The target is a PTS EIIA type-2 domain-containing protein from Staphylococcus.

Target sequence: MKKIINDYATNKLTLAEVTEELVELLESNGVLKENNTFIKDVHSRSEQGDLEIYPAVYLPHLKQSYINTSQIIVITRSTDIAIQHKQHFELIIFVVVAMDVSEEAQTYIRNFIKSLADEAYIQKLITKGAM

Starting minibinder: MPNEEFQRRIQEELDRRISRLLSLALSKDADTPEYREEFARVFKLAEKLATQSPQFKEWRVLLKIAAMLFGYQFGKLERKVRRELGLPPQ

Structure prediction before any mutation:
């Protein structure tokens, strides 16, 4: 069974920097086709509206033809030592959805999204990455 | 109390409708008139509960996420729905 939810710890501080780092990983893993517009599309989504579901918690999502495999990527910081600047995040959750997403994958993603309404779960995701 | 049972039934209906909204937003056929109409119905039910229950804040987060998944700005959609329903602004 393919794992839909994946964890990734980063030392980057901004959504834009994380997006640049993530696109390289997702291309190398075959999740995204090469010659995609992932960076542009994340930026465009952020201009259309606020991606922030809680303070410093972002939920960028995309459904695009260049996405080969539907995944949820939970981005945490690899360190929280002395981060006091604006434009930092505590948690970024990317939801990338293939155009041919299966009903089974949709059910997993829907249930995960419903769990995000629980602030205790959000805090668990933040601290889990700090370990 | 009769109000508690009525609220429980509304919360159960709200959970089912939110699940349908999320499924529509995640499907490849999410841009339908039915989605906009369902969002307004869910919003109306949620507003009824918000005046009566502190637990409602979780449904508001889910409505925000549903709007975001569909490509809407939640604030703009909320204001539009409130105007159409005759509800006070937030």
């Amino acid at each position: 069974m393919k794992k839909i939810i994946n964890d990734y710890a980063t030392n980057k501080l901004t959504l834009a920097e994380v997006t640049e780092e993530l696109v390289e990983l997702l291309e190398s893993n075959g999740v995204l086709k090469e010659n995609n517009t992932f960076i542009k599309d994340v930026h465009s989504r952020s201009e259309q509206g606020d991606l922030e579901i809680y303070p410093a918690v972002y939920l960028p999502h995309l459904k695009q033809s260049y996405i080969n495999t539907s995944q949820i990527i939970v981005i945490t910081r690899s360190t929280d030592i002395a981060i006091q600047h604006k434009q930092h995040f505590e948690l970024i959750i990317f939801v990338v959805v293939a155009m041919d997403v299966s009903e089974e994958a949709q059910t997993y993603i829907r249930n995960f999204i419903k769990s995000l309404a629980d602030e205790a779960y959000i805090q668990k995701l933040i601290t889990k990455g700090a370990m | 109390m009769p109000n508690e049972e009525f609220q429980r039934r509304i919360q159960e209906e709200l959970d089912r409708r939110i699940s349908r909204l999320l499924s529509l937003a995640l499907s490849k056929d999410a841009d339908t008139p039915e989605y906009r109409e369902e969002f307004a119905r869910v919003f109306k039910l949620a507003e009824k509960l918000a005046t009566q229950s502190p637990q409602f804040k979780e449904w508001r987060v889910l409505l925000k996420i549903a709007a975001m998944l569909f490509g809407y700005q939640f604030g703009k959609l909320e204001r539009k729905v409130r105007r159409e329903l005759g509800l006070p602004p937030q």

All structures and changes in binding described here come from computation, not measurement.

## Variant 1: A40L

Ala40, in the binder's second helix, has no lasting contact with the target. Per the model, binding after A40L moves sharply upward relative to the starting design, and this variant becomes the current lead.

Leu40 makes no lasting contact either. Elsewhere, binder Ser27 gains a backbone hydrogen bond to target Gln106, while binder Asp15 loses its salt bridge to target Lys114. The larger side chain may improve the binder's internal packing.

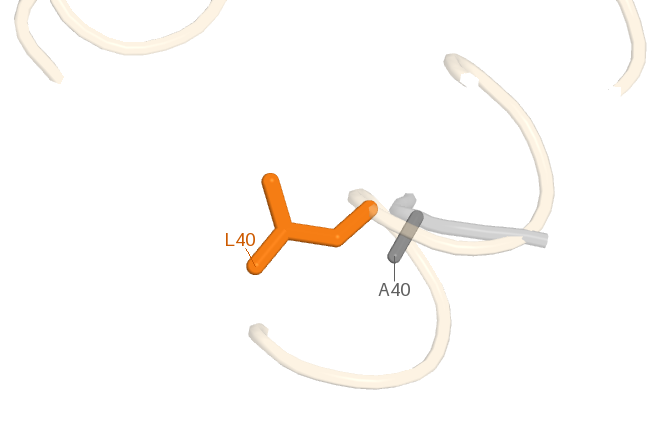
A40L, with the old side chain gray and the new one orange; target residues, otherwise blue, are too distant to appear. These views use one predicted model apiece and draw its polar contacts as dashes; only those that persist from model to model count as bonds in the text.

## Variant 2: K28I and V61E

Binder loop residue Lys28 grazes target Lys63, and Val61 in helix 3 rests against target Tyr54. The predicted bottom line on K28I with V61E is much poorer binding.

Ile28 still only grazes Lys63, Glu61 lies against target Tyr54 and Ala117, and binder Leu22 and Ile65 lose target Ile113 and Ile53, respectively. A charge on this nonpolar surface is plausibly costly, though the substitutions are not tested separately.

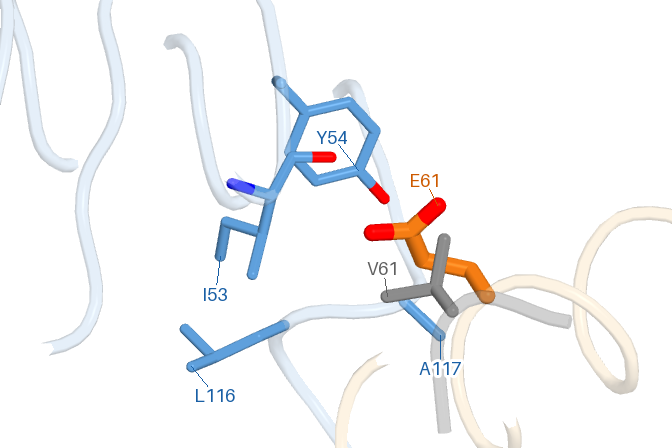
V61E beside target Ile53, Tyr54, Leu116 and Ala117.

## Variant 3: I65E

Ile65, in binder helix 3, sits against target Ile53, Leu59 and Ile113. According to the prediction, I65E makes the binder far worse at holding the target.

No reliable bound structure emerges. The likely problem is that glutamate would have to shed water to enter a hydrophobic patch that cannot compensate its charge.

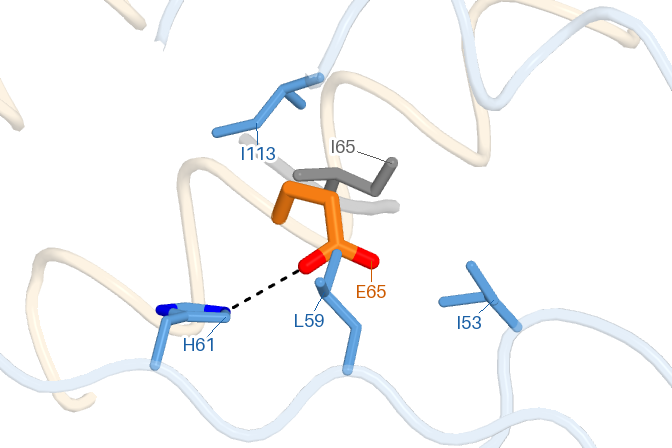
I65E among target Ile53, Leu59, His61 and Ile113.

## Variant 4: E58T, L62Q and Y72F

In binder helix 3, Glu58 touches target Ala117, and Leu62 touches target Lys114 and Ala117. The binder's loop residue Tyr72 has no regular partner. Together, E58T, L62Q and Y72F greatly decrease the binder's predicted affinity.

Thr58 hardly reaches Ala117, Gln62 keeps Ala117 but loses Lys114, and Phe72 stays unengaged. Replacing leucine with a polar amide may weaken the packing, but the blame cannot be assigned to one substitution.

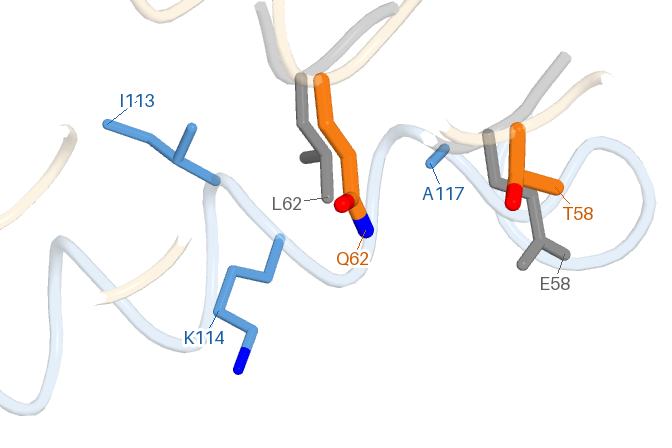
L62Q and E58T near target Ile113, Lys114 and Ala117.

## Variant 5: E58A and L62Y

The binder is changed by E58A and L62Y, where Glu58 meets target Ala117 and Leu62 meets target Lys114 and Ala117. What follows for modelled binding is severe impairment.

Both new residues keep those partners, but binder Val61 loses target Tyr54 and binder Ile65 loses target Ile53. The bulky tyrosine may displace helix 3, although E58A could also contribute.

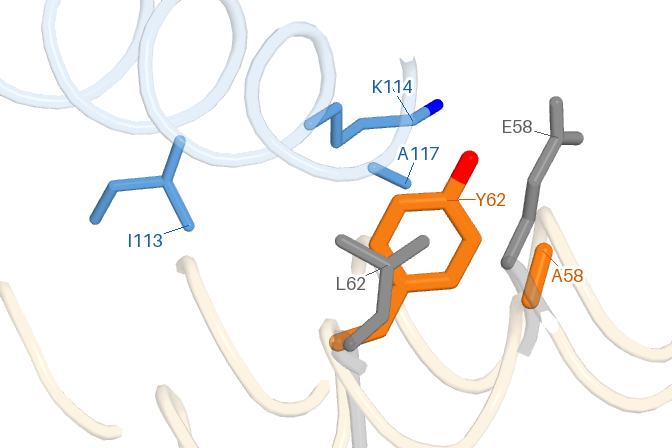
L62Y and E58A with target Ile113, Lys114 and Ala117.

## Variant 6: M1P and L49A

Neither Met1 at the binder's N-terminus nor Leu49 in its second helix consistently touches the target. What happens to predicted binding with M1P and L49A is that it goes up, so both join A40L in the current lead.

Pro1 and Ala49 also stay off the interface, and binder Met68 loses a backbone hydrogen bond to target His61. The contacts do not explain the gain.

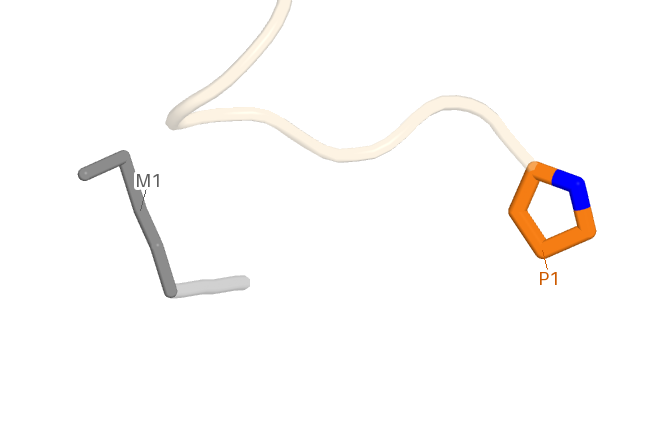
M1P, with the old binder overlaid on the new pose and no target residue near enough to draw.

## Variant 7: L69V

Leu69, in binder helix 3, leans on target His61. Per the model, binding after L69V moves steeply downward from the current lead.

The variant cannot be placed on the target with confidence. Valine is shorter than leucine and less favorable in a helix, so it may fall short of the histidine ring or unsettle helix 3.

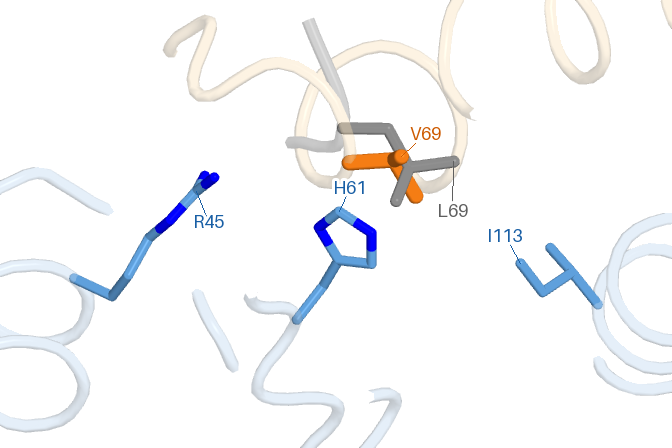
L69V near target Arg45, His61 and Ile113.

## Variant 8: L26F, K28Y and L62A

Leu26, in binder helix 1, nestles among target Gln106, Ile109, Arg110 and Ile113 and makes a backbone hydrogen bond to target Lys63. Binder Lys28 touches target Met99, and binder Leu62 touches target Lys114 and Ala117. The bottom line on L26F, K28Y and L62A is much poorer computed binding.

There is no dependable complex to inspect. Phenylalanine may crowd its site and alanine may leave a gap, but the three effects cannot be separated.

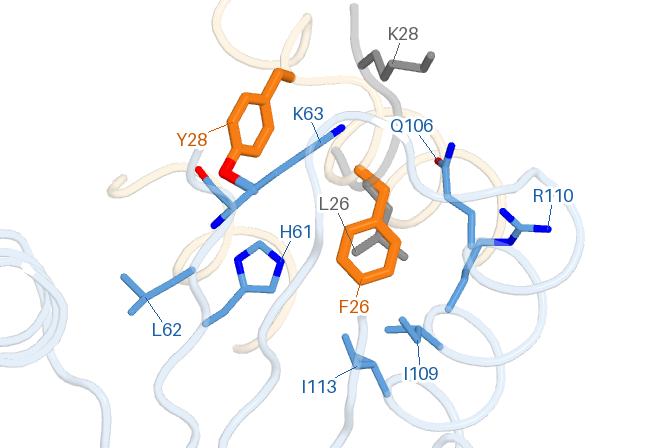
L26F and K28Y with target residues including Lys63, Gln106, Ile109, Arg110 and Ile113.

## Variant 9: F6Y

Phe6, early in binder helix 1, has no stable target contact. According to the prediction, F6Y makes the binder no better or worse at holding the target, and it is not carried forward.

Tyr6 likewise stays clear, although binder Ile65 picks up target Leu116. The added hydroxyl probably matters little so far from the interface.

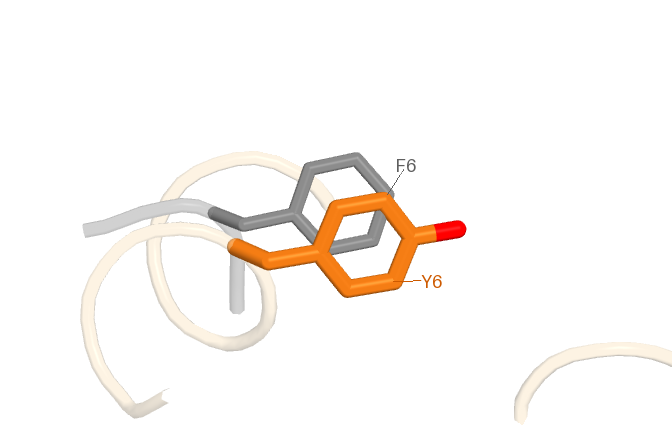
F6Y, with no target residue close enough to show.

## Variant 10: S19K and L22Q

In binder helix 1, Ser19 hydrogen-bonds to target Arg110 and touches target Lys114, while Leu22 lies against target Arg110 and Ile113. The paired S19K and L22Q substitutions strongly decrease the binder's expected affinity.

Lys19 brings a positive charge close to Lys114, and both Gln22 and binder Leu26 lose Ile113. Charge repulsion and lost hydrophobic packing are both plausible causes.

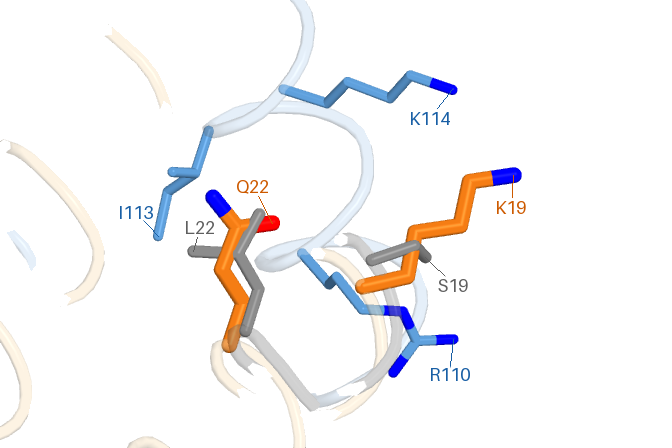
L22Q and S19K facing target Arg110, Ile113 and Lys114.

## Variant 11: S27N and L62Y

The binder is changed by S27N and L62Y. Its loop residue Ser27 makes a backbone hydrogen bond to target Lys63, and its Leu62 contacts target Lys114 and Ala117. What follows for predicted binding is a large impairment.

Asn27 only skims target Lys63 and Gln106. Tyr62 adds a hydrogen bond to the Lys114 backbone, but binder Leu26 loses target Ile113. The new bond apparently cannot offset the losses. Both Tyr62 variants fare badly, though neither isolates it.

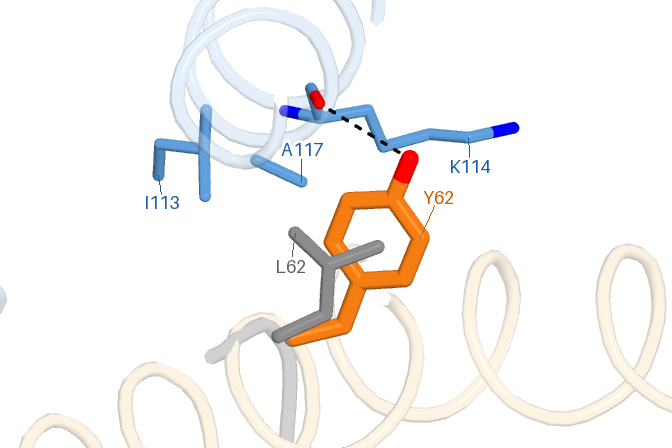
L62Y against target Ile113, Lys114 and Ala117.

## Variant 12: M68E

Met68, in binder helix 3, covers target Leu51, Ile53 and Leu59 and has a backbone hydrogen bond to target Arg45. With M68E, modelled binding goes down a long way.

Glu68 keeps that bond, adds a salt bridge to Arg45 and touches target His61, but leaves the hydrophobic residues. Covering them seems to be worth more than the ion pair.

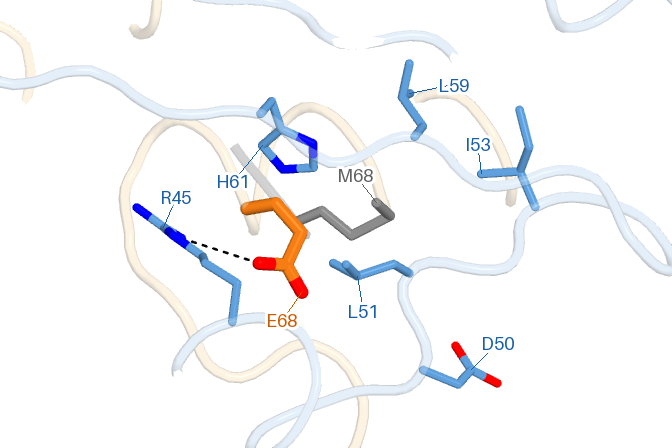
M68E among target Arg45, Leu51, Ile53, Leu59 and His61.

## Variant 13: L26A

Binder Leu26 fills the space between target Gln106, Ile109, Arg110 and Ile113, with a backbone hydrogen bond to target Lys63. Per the model, binding after L26A moves far below that of the current lead.

Ala26 retains only a glancing contact with Lys63, and binder Leu22 loses Arg110. A methyl group is probably too small to anchor this end of helix 1.

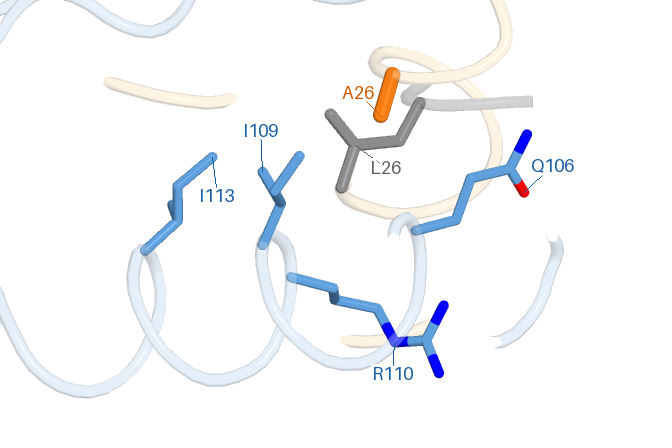
L26A beside target Gln106, Ile109, Arg110 and Ile113.

## Variant 14: P2A, L45A and Q55R

The binder's Pro2 in helix 1, Leu45 in helix 2 and Gln55 in a loop all lack persistent target contacts. The bottom line on P2A, L45A and Q55R is improved predicted binding, and all three enter the current lead.

The new residues also stay off the target. Binder Asp15 regains its salt bridge to target Lys114, and binder Ser19 hydrogen-bonds to the same lysine. Binder Ala25 takes over the backbone bond to target Lys63 from its neighbor Leu26, which also loses target Arg110 and Ile113. The substitutions may collectively shift how the binder sits.

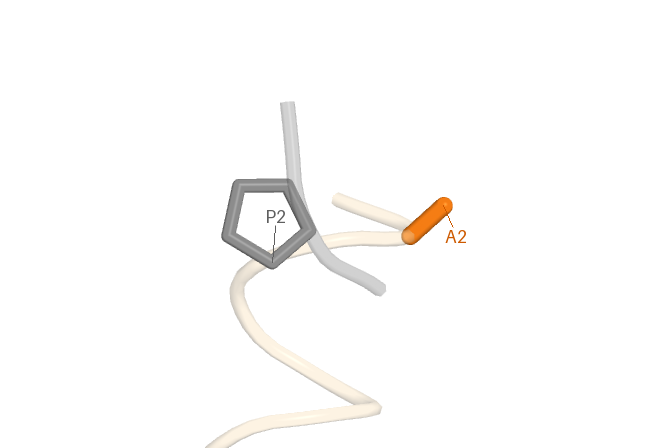
P2A, with the old binder superimposed on the new pose and no target residue within drawing range.

## Variant 15: A25I and I65A

Ala25, in binder helix 1, has a backbone hydrogen bond to target Lys63, while binder Ile65 now contacts target Ile53, Ile113 and Leu116. According to the prediction, A25I with I65A makes the binder worse at holding the target.

Ile25 preserves the bond, but Ala65 scarcely reaches target Ile53, Leu59 and Ile113, and binder Met68 loses Ile53 and Leu59. An underfilled hydrophobic patch is a likely cause, though A25I may play a part.

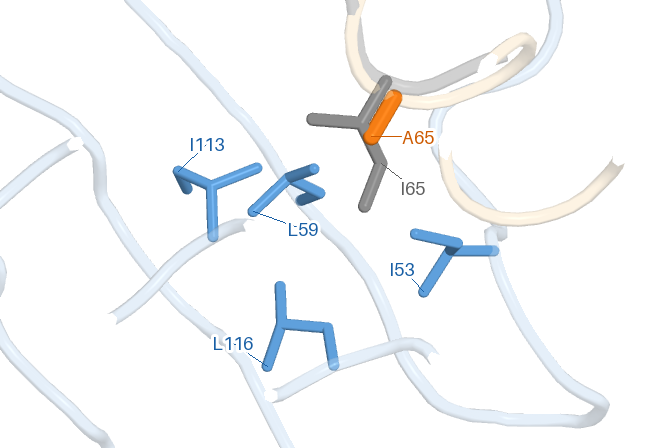
I65A with target Ile53, Leu59, Ile113 and Leu116.

## Variant 16: I65Y

Binder Ile65 sits between target Ile53, Ile113 and Leu116. The I65Y substitution greatly decreases the binder's computed affinity.

Tyr65 keeps these partners, reaches target Ala117 and hydrogen-bonds to the Leu116 backbone. However, binder Val61, Leu62 and Lys64 lose their contacts with target Tyr54, Ile113 and Glu52, respectively. The ring is probably too large to fit without dislodging its neighbors.

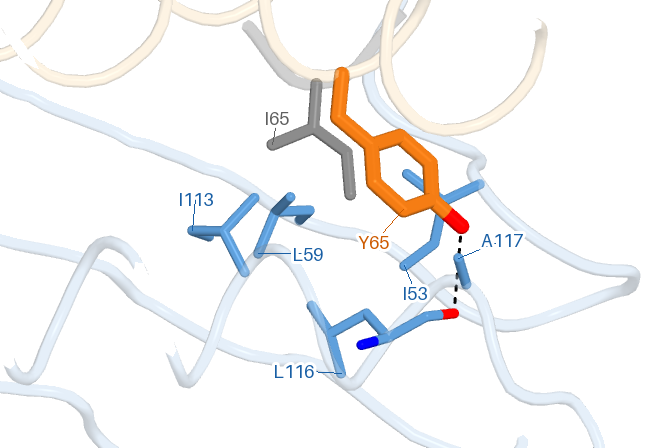
I65Y among target Ile53, Leu59, Ile113, Leu116 and Ala117.

## Variant 17: K28Q

The binder is changed by K28Q, at a loop lysine that now just brushes target Met99. What follows for modelled binding is impairment.

Gln28 has no lasting partner. Binder Leu26 regains target Arg110 and Ile113, but binder Asp15, Leu22 and Ala25 lose target Lys114, Arg110 and Lys63, respectively. Lysine's own light contact hardly explains this, and it may instead help position helix 1.

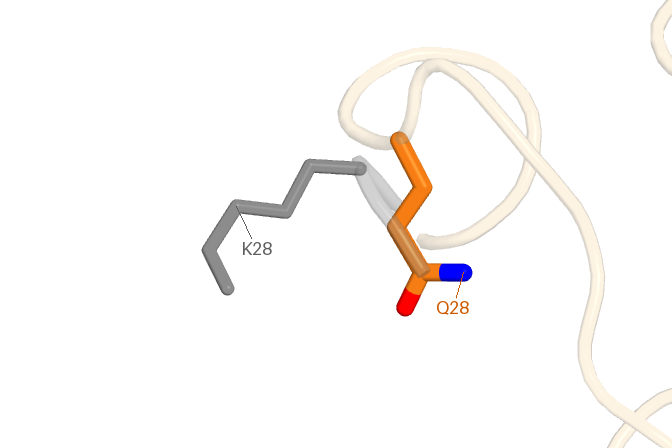
K28Q, with the old binder laid over the new pose and no target residue close enough to appear.

## The resulting design

The best design overall is variant 14, which carries M1P, P2A, A40L, L45A, L49A and Q55R and is predicted to bind far better than the start.

Final sequence: PANEEFQRRIQEELDRRISRLLSLALSKDADTPEYREEFLRVFKAAEKAATQSPRFKEWRVLLKIAAMLFGYQFGKLERKVRRELGLPPQ

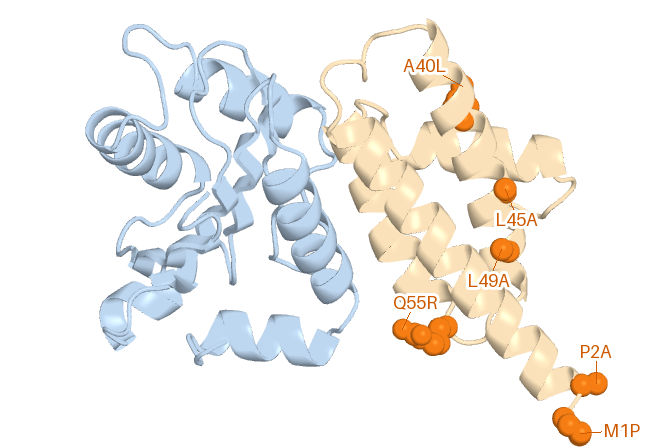
The final complex, with the target pale blue, the binder pale orange and the side chains that differ from the start as orange spheres.

## What the target wants

The predictions favor medium-sized hydrophobic side chains on binder helices 1 and 3. Single substitutions give the clearest support for Leu26 against target Gln106 and Ile109, Ile65 against target Ile53, Ile113 and Leu116, Met68 across target Leu51, Ile53 and Leu59, and Leu69 on target His61. Combined substitutions also suggest keeping binder Leu22, Val61 and Leu62.

Around this core, the favored design pairs binder Asp15, Ser19 and Ser23 with the target's positively charged Lys114 and Arg110, makes backbone hydrogen bonds to target Lys63, and retains binder Lys28. Every predicted gain comes from substitutions outside the interface, making the supporting scaffold a promising place to explore.

The predictions disfavor charged or polar side chains on the hydrophobic patch, shrinking or enlarging the core residues and, less certainly, positive charge beside target Lys114. In these variants, a new salt bridge or hydrogen bond does not make up for disrupting the hydrophobic fit at binder positions 65 and 68.